Target, an alpha/beta hydrolase from an unclassified Bradyrhizobium: MLSLELCGRHPDLASGLIMIDSIVLPPSHLREAPAIRQLVEGISGPNYLATSRANAWEIGCDYDDPARRKAIFDAYIRPPCEATPQYVAVSAFVNALSHDPEPAAATCRLPMAYISADVPMVNMARDLDRLQQLCPQLVVAKTMLAGHFNTIEVADQVNAMIERFLAVGMRPRAP

Starting design, a 71-residue minibinder: MAIRSEDGQVAFPKEEIGENVLRYAPHLPDGTVSAIVIIVLKSGIAVIFDPFAEDPEKLLEELEEFIRRHS

Co-folded model of the target and the binder:
């Protein structure tokens, strides 16, 4: 969502935007879902670290090997989650769920890509459909058999998608 | 079994961009995994940042200044 605001305010500086499984539009089901309310309450209270670890574990996937999933989590996912100060995480979550980026999205015409996880834990297919309605130029890609941390889980897939978009997706939209 | 993260944020391989990739995530340690956004500048520089922030307006202002400085 900040990416859309920046590109809307400064279209003279940017030539393209790539978003990788980030919250772009606050999904209505996330704001209304008991699980999201429980997550916000948990990260706001004394169980912050345990709640943050459990959420990070749930949104990351390795479809073929539990030991590899744990190795990735322990090496690359858990340390930065635990290093994040509680007040930063709470403020970032609340802001991500409360900001309305639709005015900025409706005016942004830069070349755009969204690379989603295989399991849509962050943005649902409906939310990406809405983003594409607001930004008709949007190119949607999905990594195969990877969770939210697809930049780590399947870095080769993500890098190939970025490379392809930079090569052929950055062209101006034809009238 | 192979993990292909060189710095925990490998959404944009350094080998292909060289020095045209800048990171702006001052609240995250190197190797942090989070949501990633890439803004491609008209200069050809790619700016990688994490849009989650304690103070989104402050992050936006700092990112604007960072981009203008490196444009």
């Amino acid at each position: 969502m900040l990416s859309l605001e920046l590109c809307g305010r400064h279209p003279d500086l940017a030539s393209g935007l790539i978003m990788i499984d980030s919250i772009v539009l606050p999904p209505s089901h996330l704001r209304e879902a008991p699980a999201i309310r429980q997550l916000v309450e948990g990260i706001s209270g004394p169980n912050y670290l345990a709640t943050s670890r459990a959420n990070a574990w749930e949104i990351g996937c390795d479809y073929d090997d539990p030991a590899r999933r744990k190795a990735i989590f322990d090496a690359y996912i858990r340390p930065p989650c635990e290093a994040t100060p509680q007040y930063v995480a709470v403020s970032a979550f609340v802001n991500a769920l409360s900001h309305d980026p639709e005015p900025a999205a409706a005016t942004c015409r830069l070349p755009m890509a969204y690379i989603s996880a295989d399991v849509p834990m962050v943005n649902m297919a409906r939310d990406l459909d809405r983003l594409q309605q607001l930004c008709p130029q949007l190119v949607v890609a999905k990594t195969m058999l990877a969770g939210h941390f697809n930049t780590i889980e399947v870095a080769d897939q993500v890098n190939a998608m970025i490379e392809r978009f930079l090569a052929v997706g950055m062209r101006p939209r034809a009238p | 079994m192979a993990i292909r993260s060189e710095d925990g944020q490998v959404a944009f391989p350094k080998e292909e961009i060289g020095e045209n990739v800048l990171r702006y995530a001052p609240h995250l340690p190197d190797g942090t995994v989070s949501a990633i956004v890439i803004i491609v500048l008209k200069s050809g520089i790619a700016v990688i940042f994490d849009p989650f922030a304690e103070d989104p307006e402050k992050l936006l202002e700092e990112l604007e200044e960072f981009i203008r400085r490196h444009s």

The site centred on a target strand running from Ser15 to Ile20, which paired backbone to backbone with the binder's third strand. On one side, the binder's second helix lay against target Leu2, Leu6 and Arg9, and a nearby loop reached target Ser91, Ala92 and Asn95. On the other lay target Thr151, Ile152 and Ile162. All structures and outcomes described here were computed, not measured.

## Step 1: Positions 3, 4 and 33

With Ile3Val+Arg4Lys+Val33Phe, predicted binding was essentially unchanged. In a shifted pose, Val3 and Lys4 on the binder's first strand settled against target Ile162 and Asn159, respectively. Loop residue 33, however, lost its contact with target Ile152 on becoming phenylalanine. Gains and losses may have cancelled, and the starting sequence remained the working design.

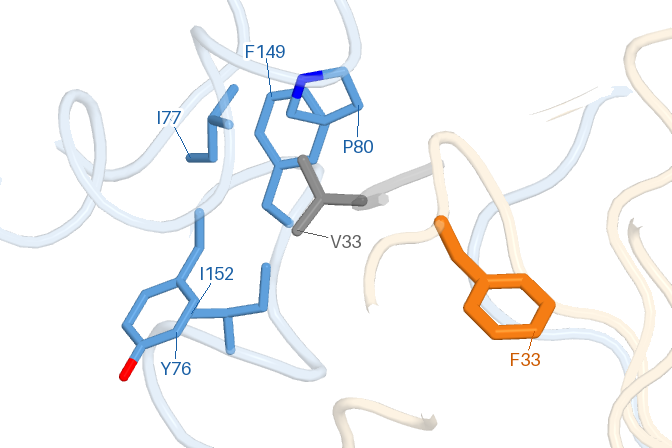
Val33Phe near target Tyr76, Pro80, Phe149 and Ile152, with the old side chain gray, the new one orange and target residues blue. Here and below, any dashes link polar atoms that lie close in one sampled model; the text goes by what most predictions agree on, which may be fewer bonds.

## Step 2: Positions 30, 37 and 40

Asp30Asn+Val37Ser+Val40Ile was predicted to bind more tightly. On the pairing strand, Val37 had rested against target Ser3 and Met19, whereas Ser37 offered Ser3 a hydrogen bond. The larger Ile40 kept the backbone pairing and added target Leu166 to its nonpolar neighbours. Loop residue Asn30 only grazed target Pro80. The pose also moved, and no single edit could be credited. All three were carried forward.

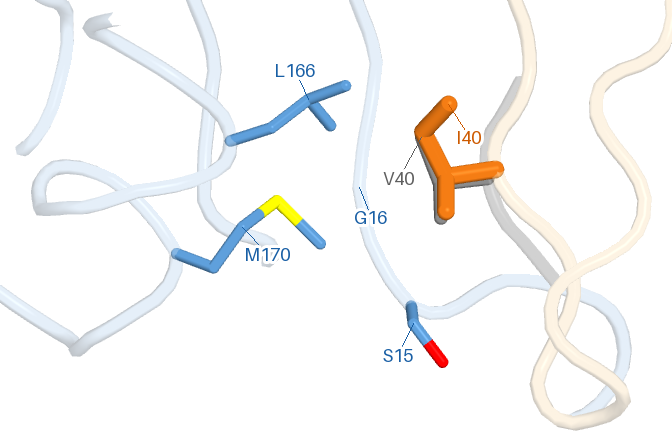
Val40Ile beside target Ser15, Gly16, Leu166 and Met170.

## Step 3: Position 26

Pro26Lys greatly increased predicted affinity and joined the working design. Pro26, in the binder's first helix, had made no lasting target contact, but lysine lay against target Tyr76 and Ile152, a use that suits its long hydrocarbon stem. In the same helix, Ile17 gained target Ile162 and Leu166, and Val21 gained target Thr151. Removing proline may also have helped the helix seat itself.

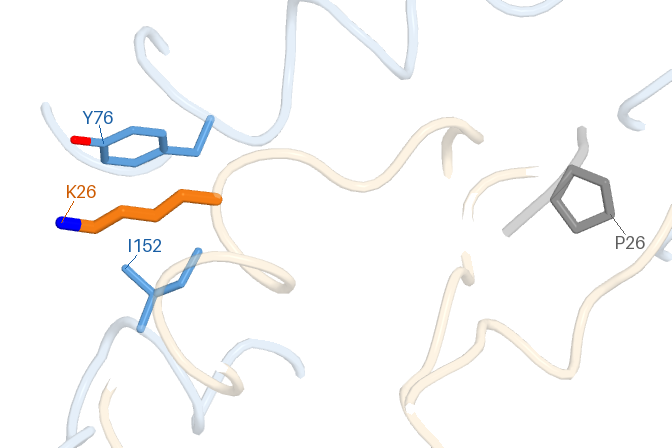
Pro26Lys with target Tyr76 and Ile152, the old binder laid onto the new pose.

## Step 4: Position 42

Lys42Glu was predicted to destabilize the complex severely and was dropped. Just past the pairing strand, Lys42 had stretched along target residues Asp12 to Ser15, hydrogen bonding to the backbone of Asp12 and Leu13. Glutamate merely brushed target Ser15. Its side chain cannot donate a hydrogen bond to a backbone carbonyl, and its negative charge was probably unwelcome near target Asp12.

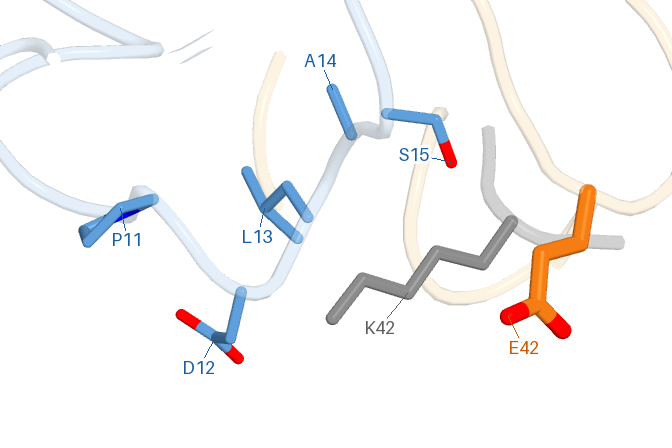
Lys42Glu beside the target stretch from Pro11 to Ser15.

## Step 5: Position 39

Ile39Arg underperformed badly in silico and was rejected. Ile39 had pointed from the pairing strand toward target Leu6 and Cys7. The variant could not be placed reliably on the target, so its contacts were unknown. A long, charged side chain was probably hard to accommodate in this nonpolar spot.

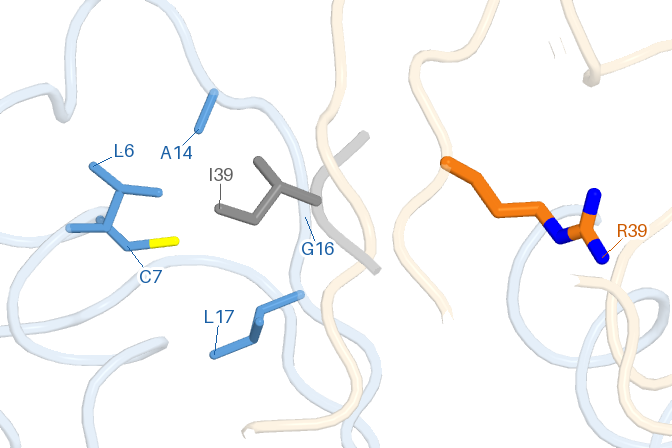
Ile39Arg near target Leu6, Cys7, Ala14, Gly16 and Leu17, the variant laid onto the earlier design's pose.

## Step 6: Positions 26, 40 and 53

Predicted binding was sharply reduced by Lys26Val+Ile40Asn+Ala53Leu, and no trustworthy arrangement of the complex emerged. Valine shortened the side chain that had reached target Tyr76, asparagine put a polar group where Ile40 had met target Leu166 and Met170, and leucine enlarged a loop residue near target Ala92 and Asn95. Any of these could have contributed, and none was kept.

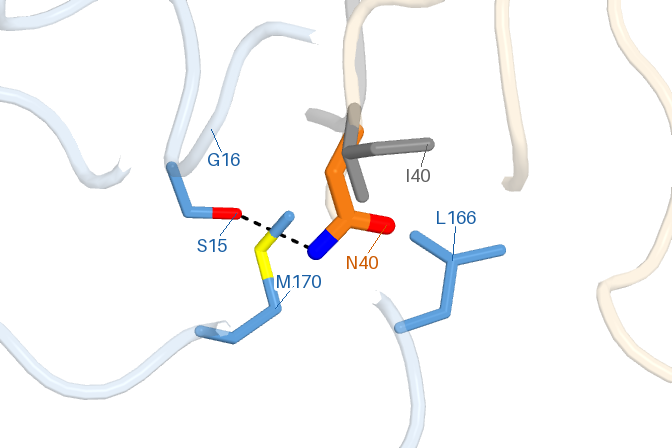
Ile40Asn with target Ser15, Gly16, Leu166 and Met170.

## Step 7: Position 53

Ala53Val was predicted to bind much more weakly and was discarded. Alanine had lightly touched target Ala92 and Asn95, and valine did little more, also skimming target Ser91. Farther away, binder Lys42 lost its backbone hydrogen bond with target Leu13. The local contacts did not explain so large a drop, though a bulkier residue may have disturbed the loop.

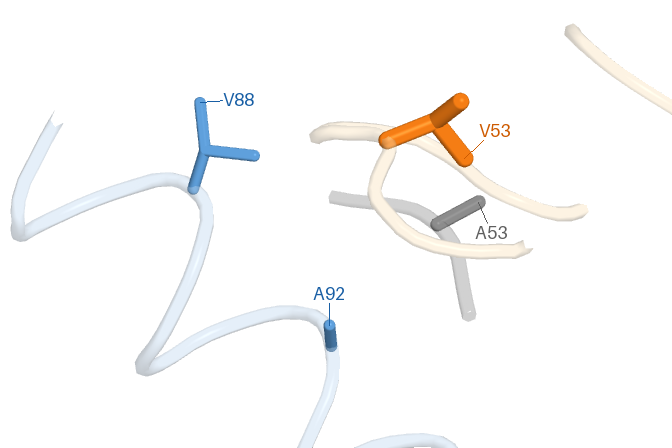
Ala53Val near target Val88 and Ala92.

## Step 8: Position 41

Leu41Lys lowered predicted affinity steeply, so leucine stayed. At the end of the pairing strand, neither residue made more than glancing contact around target Leu13 and Ser15. The clearer change was next door, where binder Lys42 lost contact with target Asp12 and Ala14 and its backbone bond to target Leu13. Leu41 may have mattered by holding its neighbour in place.

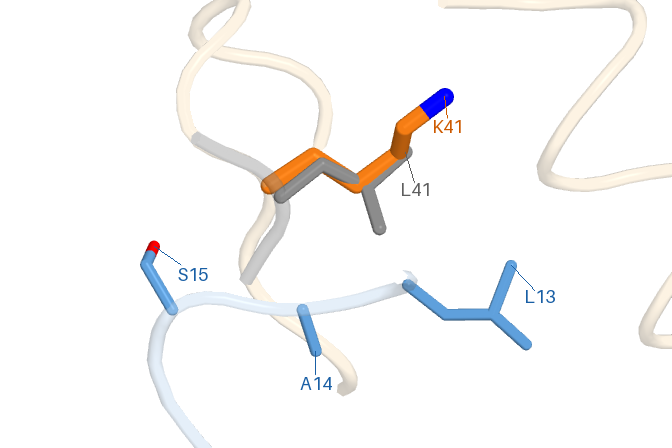
Leu41Lys beside target Leu13, Ala14 and Ser15.

## Step 9: Position 38

Ile38Trp was predicted to destabilize the complex strongly and was set aside. In the middle of the pairing strand, tryptophan preserved the backbone bond with target Ile18 and added side-chain contact with target Ile18 and Ile20. Yet binder Ile36 lost its packing against target Ile20 and Thr151, and binder Ala25 left target Ile152. The large ring seemed to gain its place at its neighbours' expense.

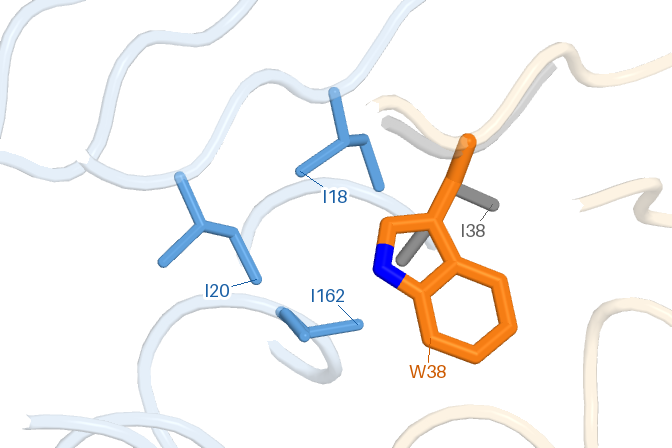
Ile38Trp among target Ile18, Ile20 and Ile162.

## Step 10: Positions 29, 31 and 60

Pro29Ala+Gly31Leu+Leu60Ile left predicted binding about the same, and the working design stood. Loop positions 29 and 31 touched the target only faintly before and after. In the second helix, Ile60 kept target Leu2 but exchanged target Leu6 for Arg9. A similar nonpolar residue appeared tolerable there, although the accompanying edits could have masked an effect.

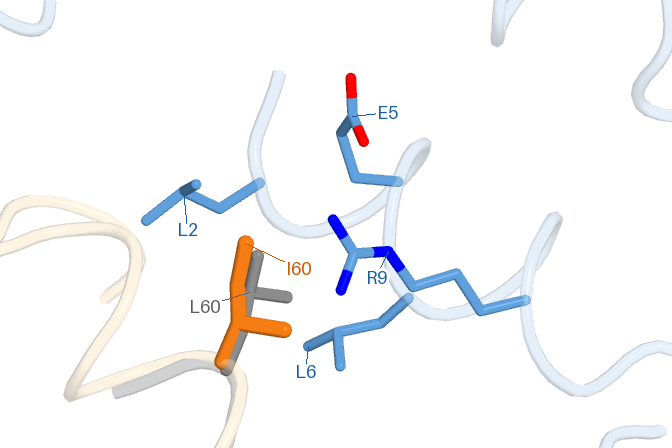
Leu60Ile facing target Leu2, Glu5, Leu6 and Arg9.

## Step 11: Positions 49, 53 and 71

Phe49Leu+Ala53Leu+Ser71Pro underperformed by a wide margin in silico and was not retained. On the fourth strand, Leu49 kept phenylalanine's contact with target Ser3 and added target Leu6. Leu53 and the terminal Pro71 lost the faint contacts of their predecessors, and binder Pro56 came away from target Asn95. Enlarging position 53 was a plausible cause, given the valine result, but was not isolated here.

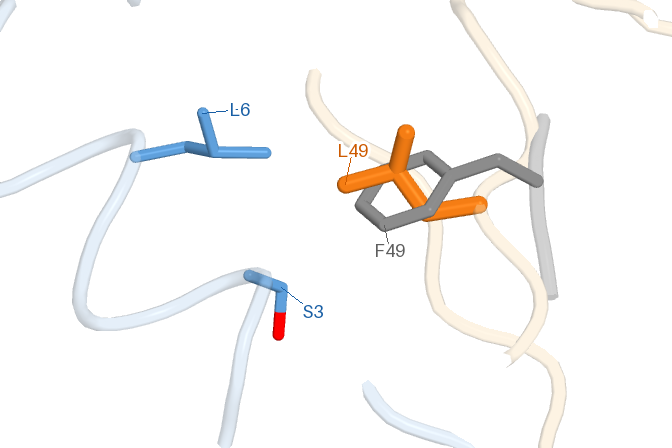
Phe49Leu beside target Ser3 and Leu6.

## Step 12: Position 60

Leu60Pro was predicted to bind more weakly and was rejected. Leucine had spanned target Leu2 and Leu6, while proline reached only Leu2. Proline also lacks the backbone NH that a helix uses for hydrogen bonding, so the cost may have combined shorter reach with strain in the binder's second helix.

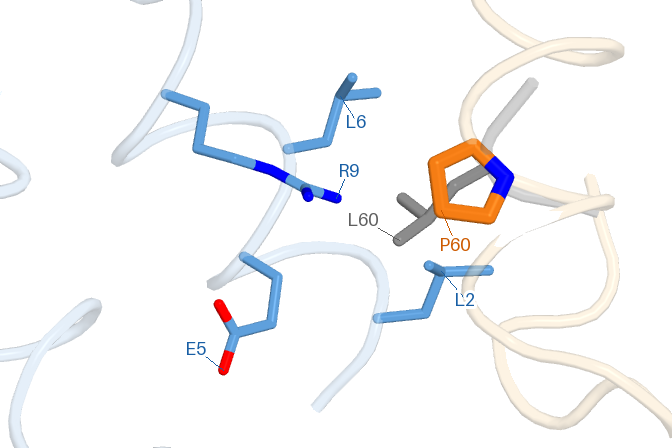
Leu60Pro facing target Leu2, Glu5, Leu6 and Arg9.

## Step 13: Position 53

With Ala53Phe, predicted affinity decreased greatly, and alanine was kept. The ring made real contact with target Val88 and Ala92, which alanine had not achieved. However, binder Ile40 lost a hydrogen bond to target Ser15, and binder Lys42 lost its backbone bond with target Leu13. As with valine, extra bulk in this loop may have unsettled the distant end of the strand pairing.

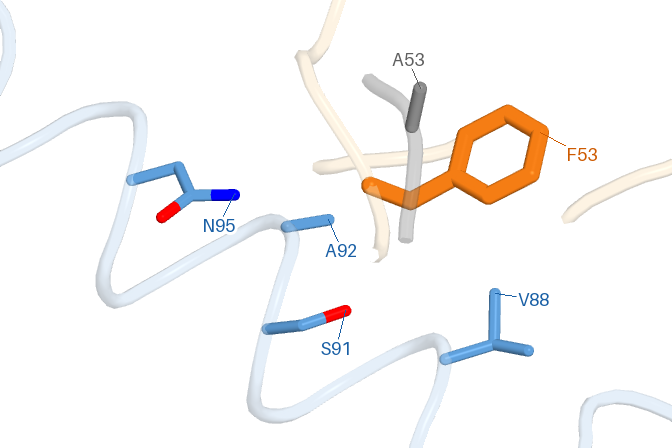
Ala53Phe near target Val88, Ser91, Ala92 and Asn95.

## Step 14: Position 38

Predicted binding was much reduced with Ile38Tyr, which was discarded. Tyrosine retained the backbone bond and nestled against target Ile18, Ile20 and Ile162, but the binder shifted. Its first helix lost the contacts of Ile17, Val21 and Ala25 with target Leu166, Thr151 and Ile152, respectively. Like tryptophan, this ring was probably too large to let the surrounding interface close.

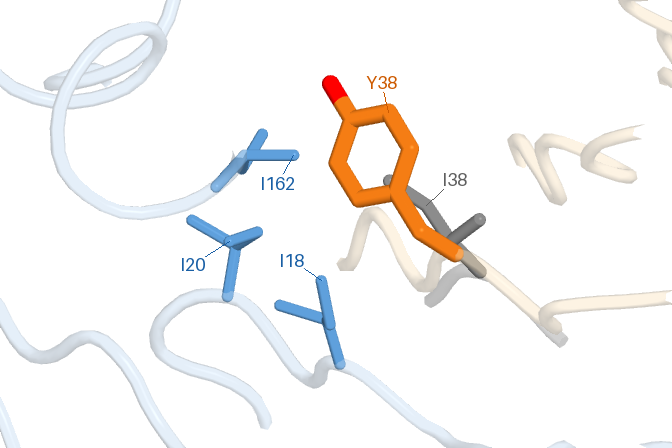
Ile38Tyr among target Ile18, Ile20 and Ile162.

## Step 15: Positions 14, 30 and 53

Lys14Glu+Asn30Asp+Ala53Leu was predicted to bind far more weakly and went no further. The two new acidic loop residues gave up light contacts, position 14 with target Leu166 and position 30 with target Pro80 and Thr84. Leu53 just grazed target Val88, and binder Glu64 lost its hydrogen bond to target His10. The result fitted the pattern at position 53, though the added negative charge could also have contributed.

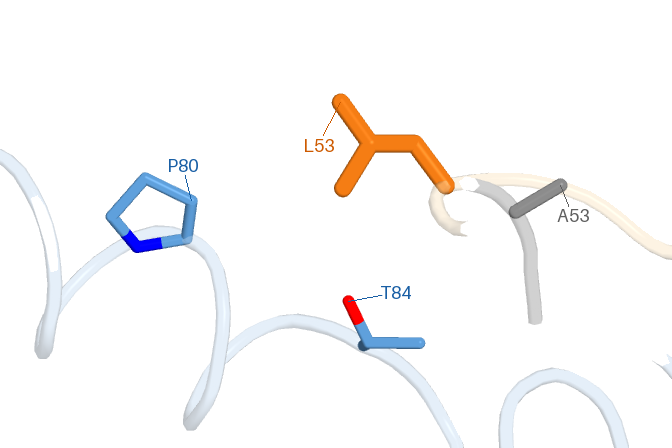
Ala53Leu, with the old binder laid onto the new pose and target Pro80 and Thr84 drawn.

## Step 16: Position 22

Leu22Phe fell far short of the working design in silico and was dropped. From the first helix, leucine had fitted against target Ile152 and Ala155, whereas phenylalanine found no stable partner. The pose changed, and binder Ile17, Val21 and Ala25 all lost contacts. The rigid ring apparently could not substitute for leucine without dislodging the helix.

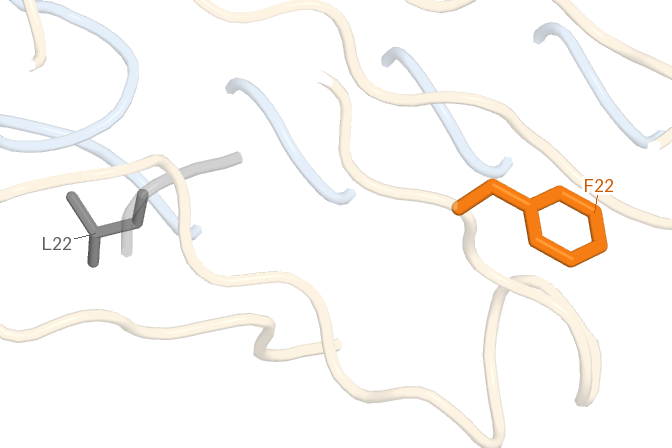
Leu22Phe, with the old binder laid onto the new pose and no target residue close enough to draw.

## Step 17: Position 26

Lys26Trp decreased predicted affinity, so lysine remained. Tryptophan still met target Tyr76 but no longer reached target Ile152. A slender, flexible side chain seemed better able to touch both than either a broad ring or the original proline.

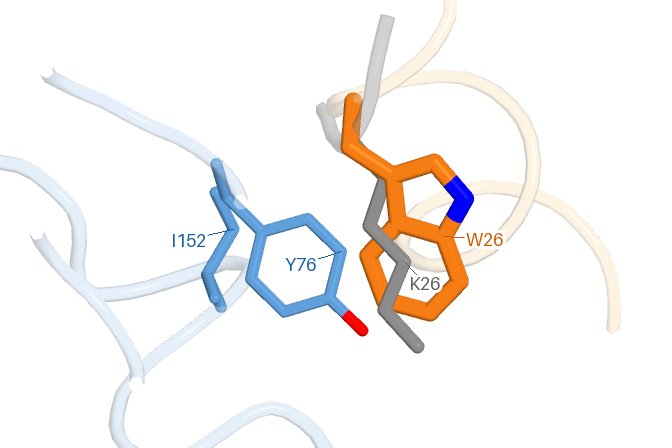
Lys26Trp with target Tyr76 and Ile152.

## Step 18: Position 60

Leu60Arg was predicted to stabilize the complex and was adopted. Arginine kept target Leu2 and lay against target Arg9 instead of Leu6, despite the closeness of like charges. Binder Glu64 took up target Leu6, Phe52 gained target Ile23, and Lys42 hydrogen bonded to the backbone of target Pro11. The benefit may have come from these wider adjustments, since isoleucine had made the same local exchange without an evident gain.

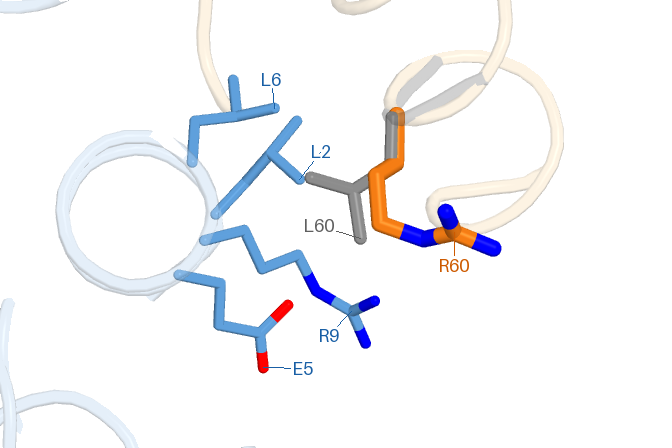
Leu60Arg facing target Leu2, Glu5, Leu6 and Arg9.

## What the predictions favor

The best design carried Pro26Lys+Asp30Asn+Val37Ser+Val40Ile+Leu60Arg. It was predicted to bind much more tightly than the start, with a confidently modelled interface.

Final sequence: MAIRSEDGQVAFPKEEIGENVLRYAKHLPNGTVSAISIIILKSGIAVIFDPFAEDPEKLREELEEFIRRHS

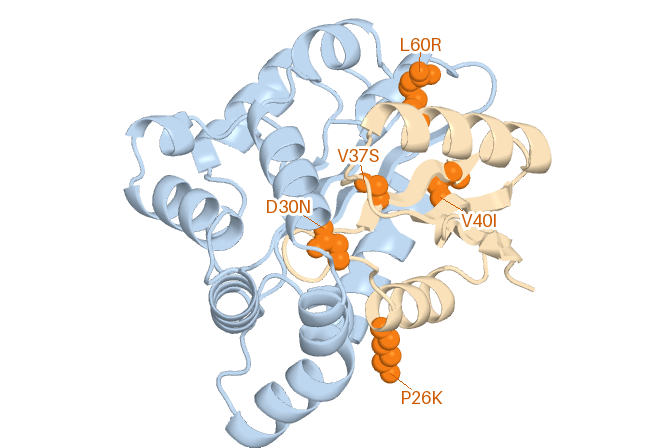
The final complex, with the target pale blue, the binder pale orange and side chains that differ from the start as orange spheres.

The predictions favored a binder strand paired with target Ser15 to Ile20 through positions 36, 38 and 40. Isoleucine suited position 38 better than large aromatic rings, and suited position 39, against target Leu6 and Cys7, better than arginine. Ser37, bonding to target Ser3, and Ile40, against target Leu166 and Met170, were favored as part of a group. At the strand's end, the models preferred a nonpolar Leu41 and a long hydrogen bond donor, Lys42, along the target loop around Asp12.

On one flank, they favored aliphatic residues in the first helix against target Thr151, Ile152, Ala155 and Ile162, notably Leu22, with flexible Lys26 bridging target Tyr76 and Ile152. On the other, they favored a long, helix-compatible residue at position 60, with arginine the best tried, and a small alanine at 53, where every variant with a larger residue fared much worse.

The edits to avoid, by these predictions, were bulky rings at 22, 26, 38 and 53, positive charge at 39 or 41, negative charge at 42, and proline at 26 or 60. A larger side chain's new contacts were no advantage when the strand pairing or the first helix lost its fit.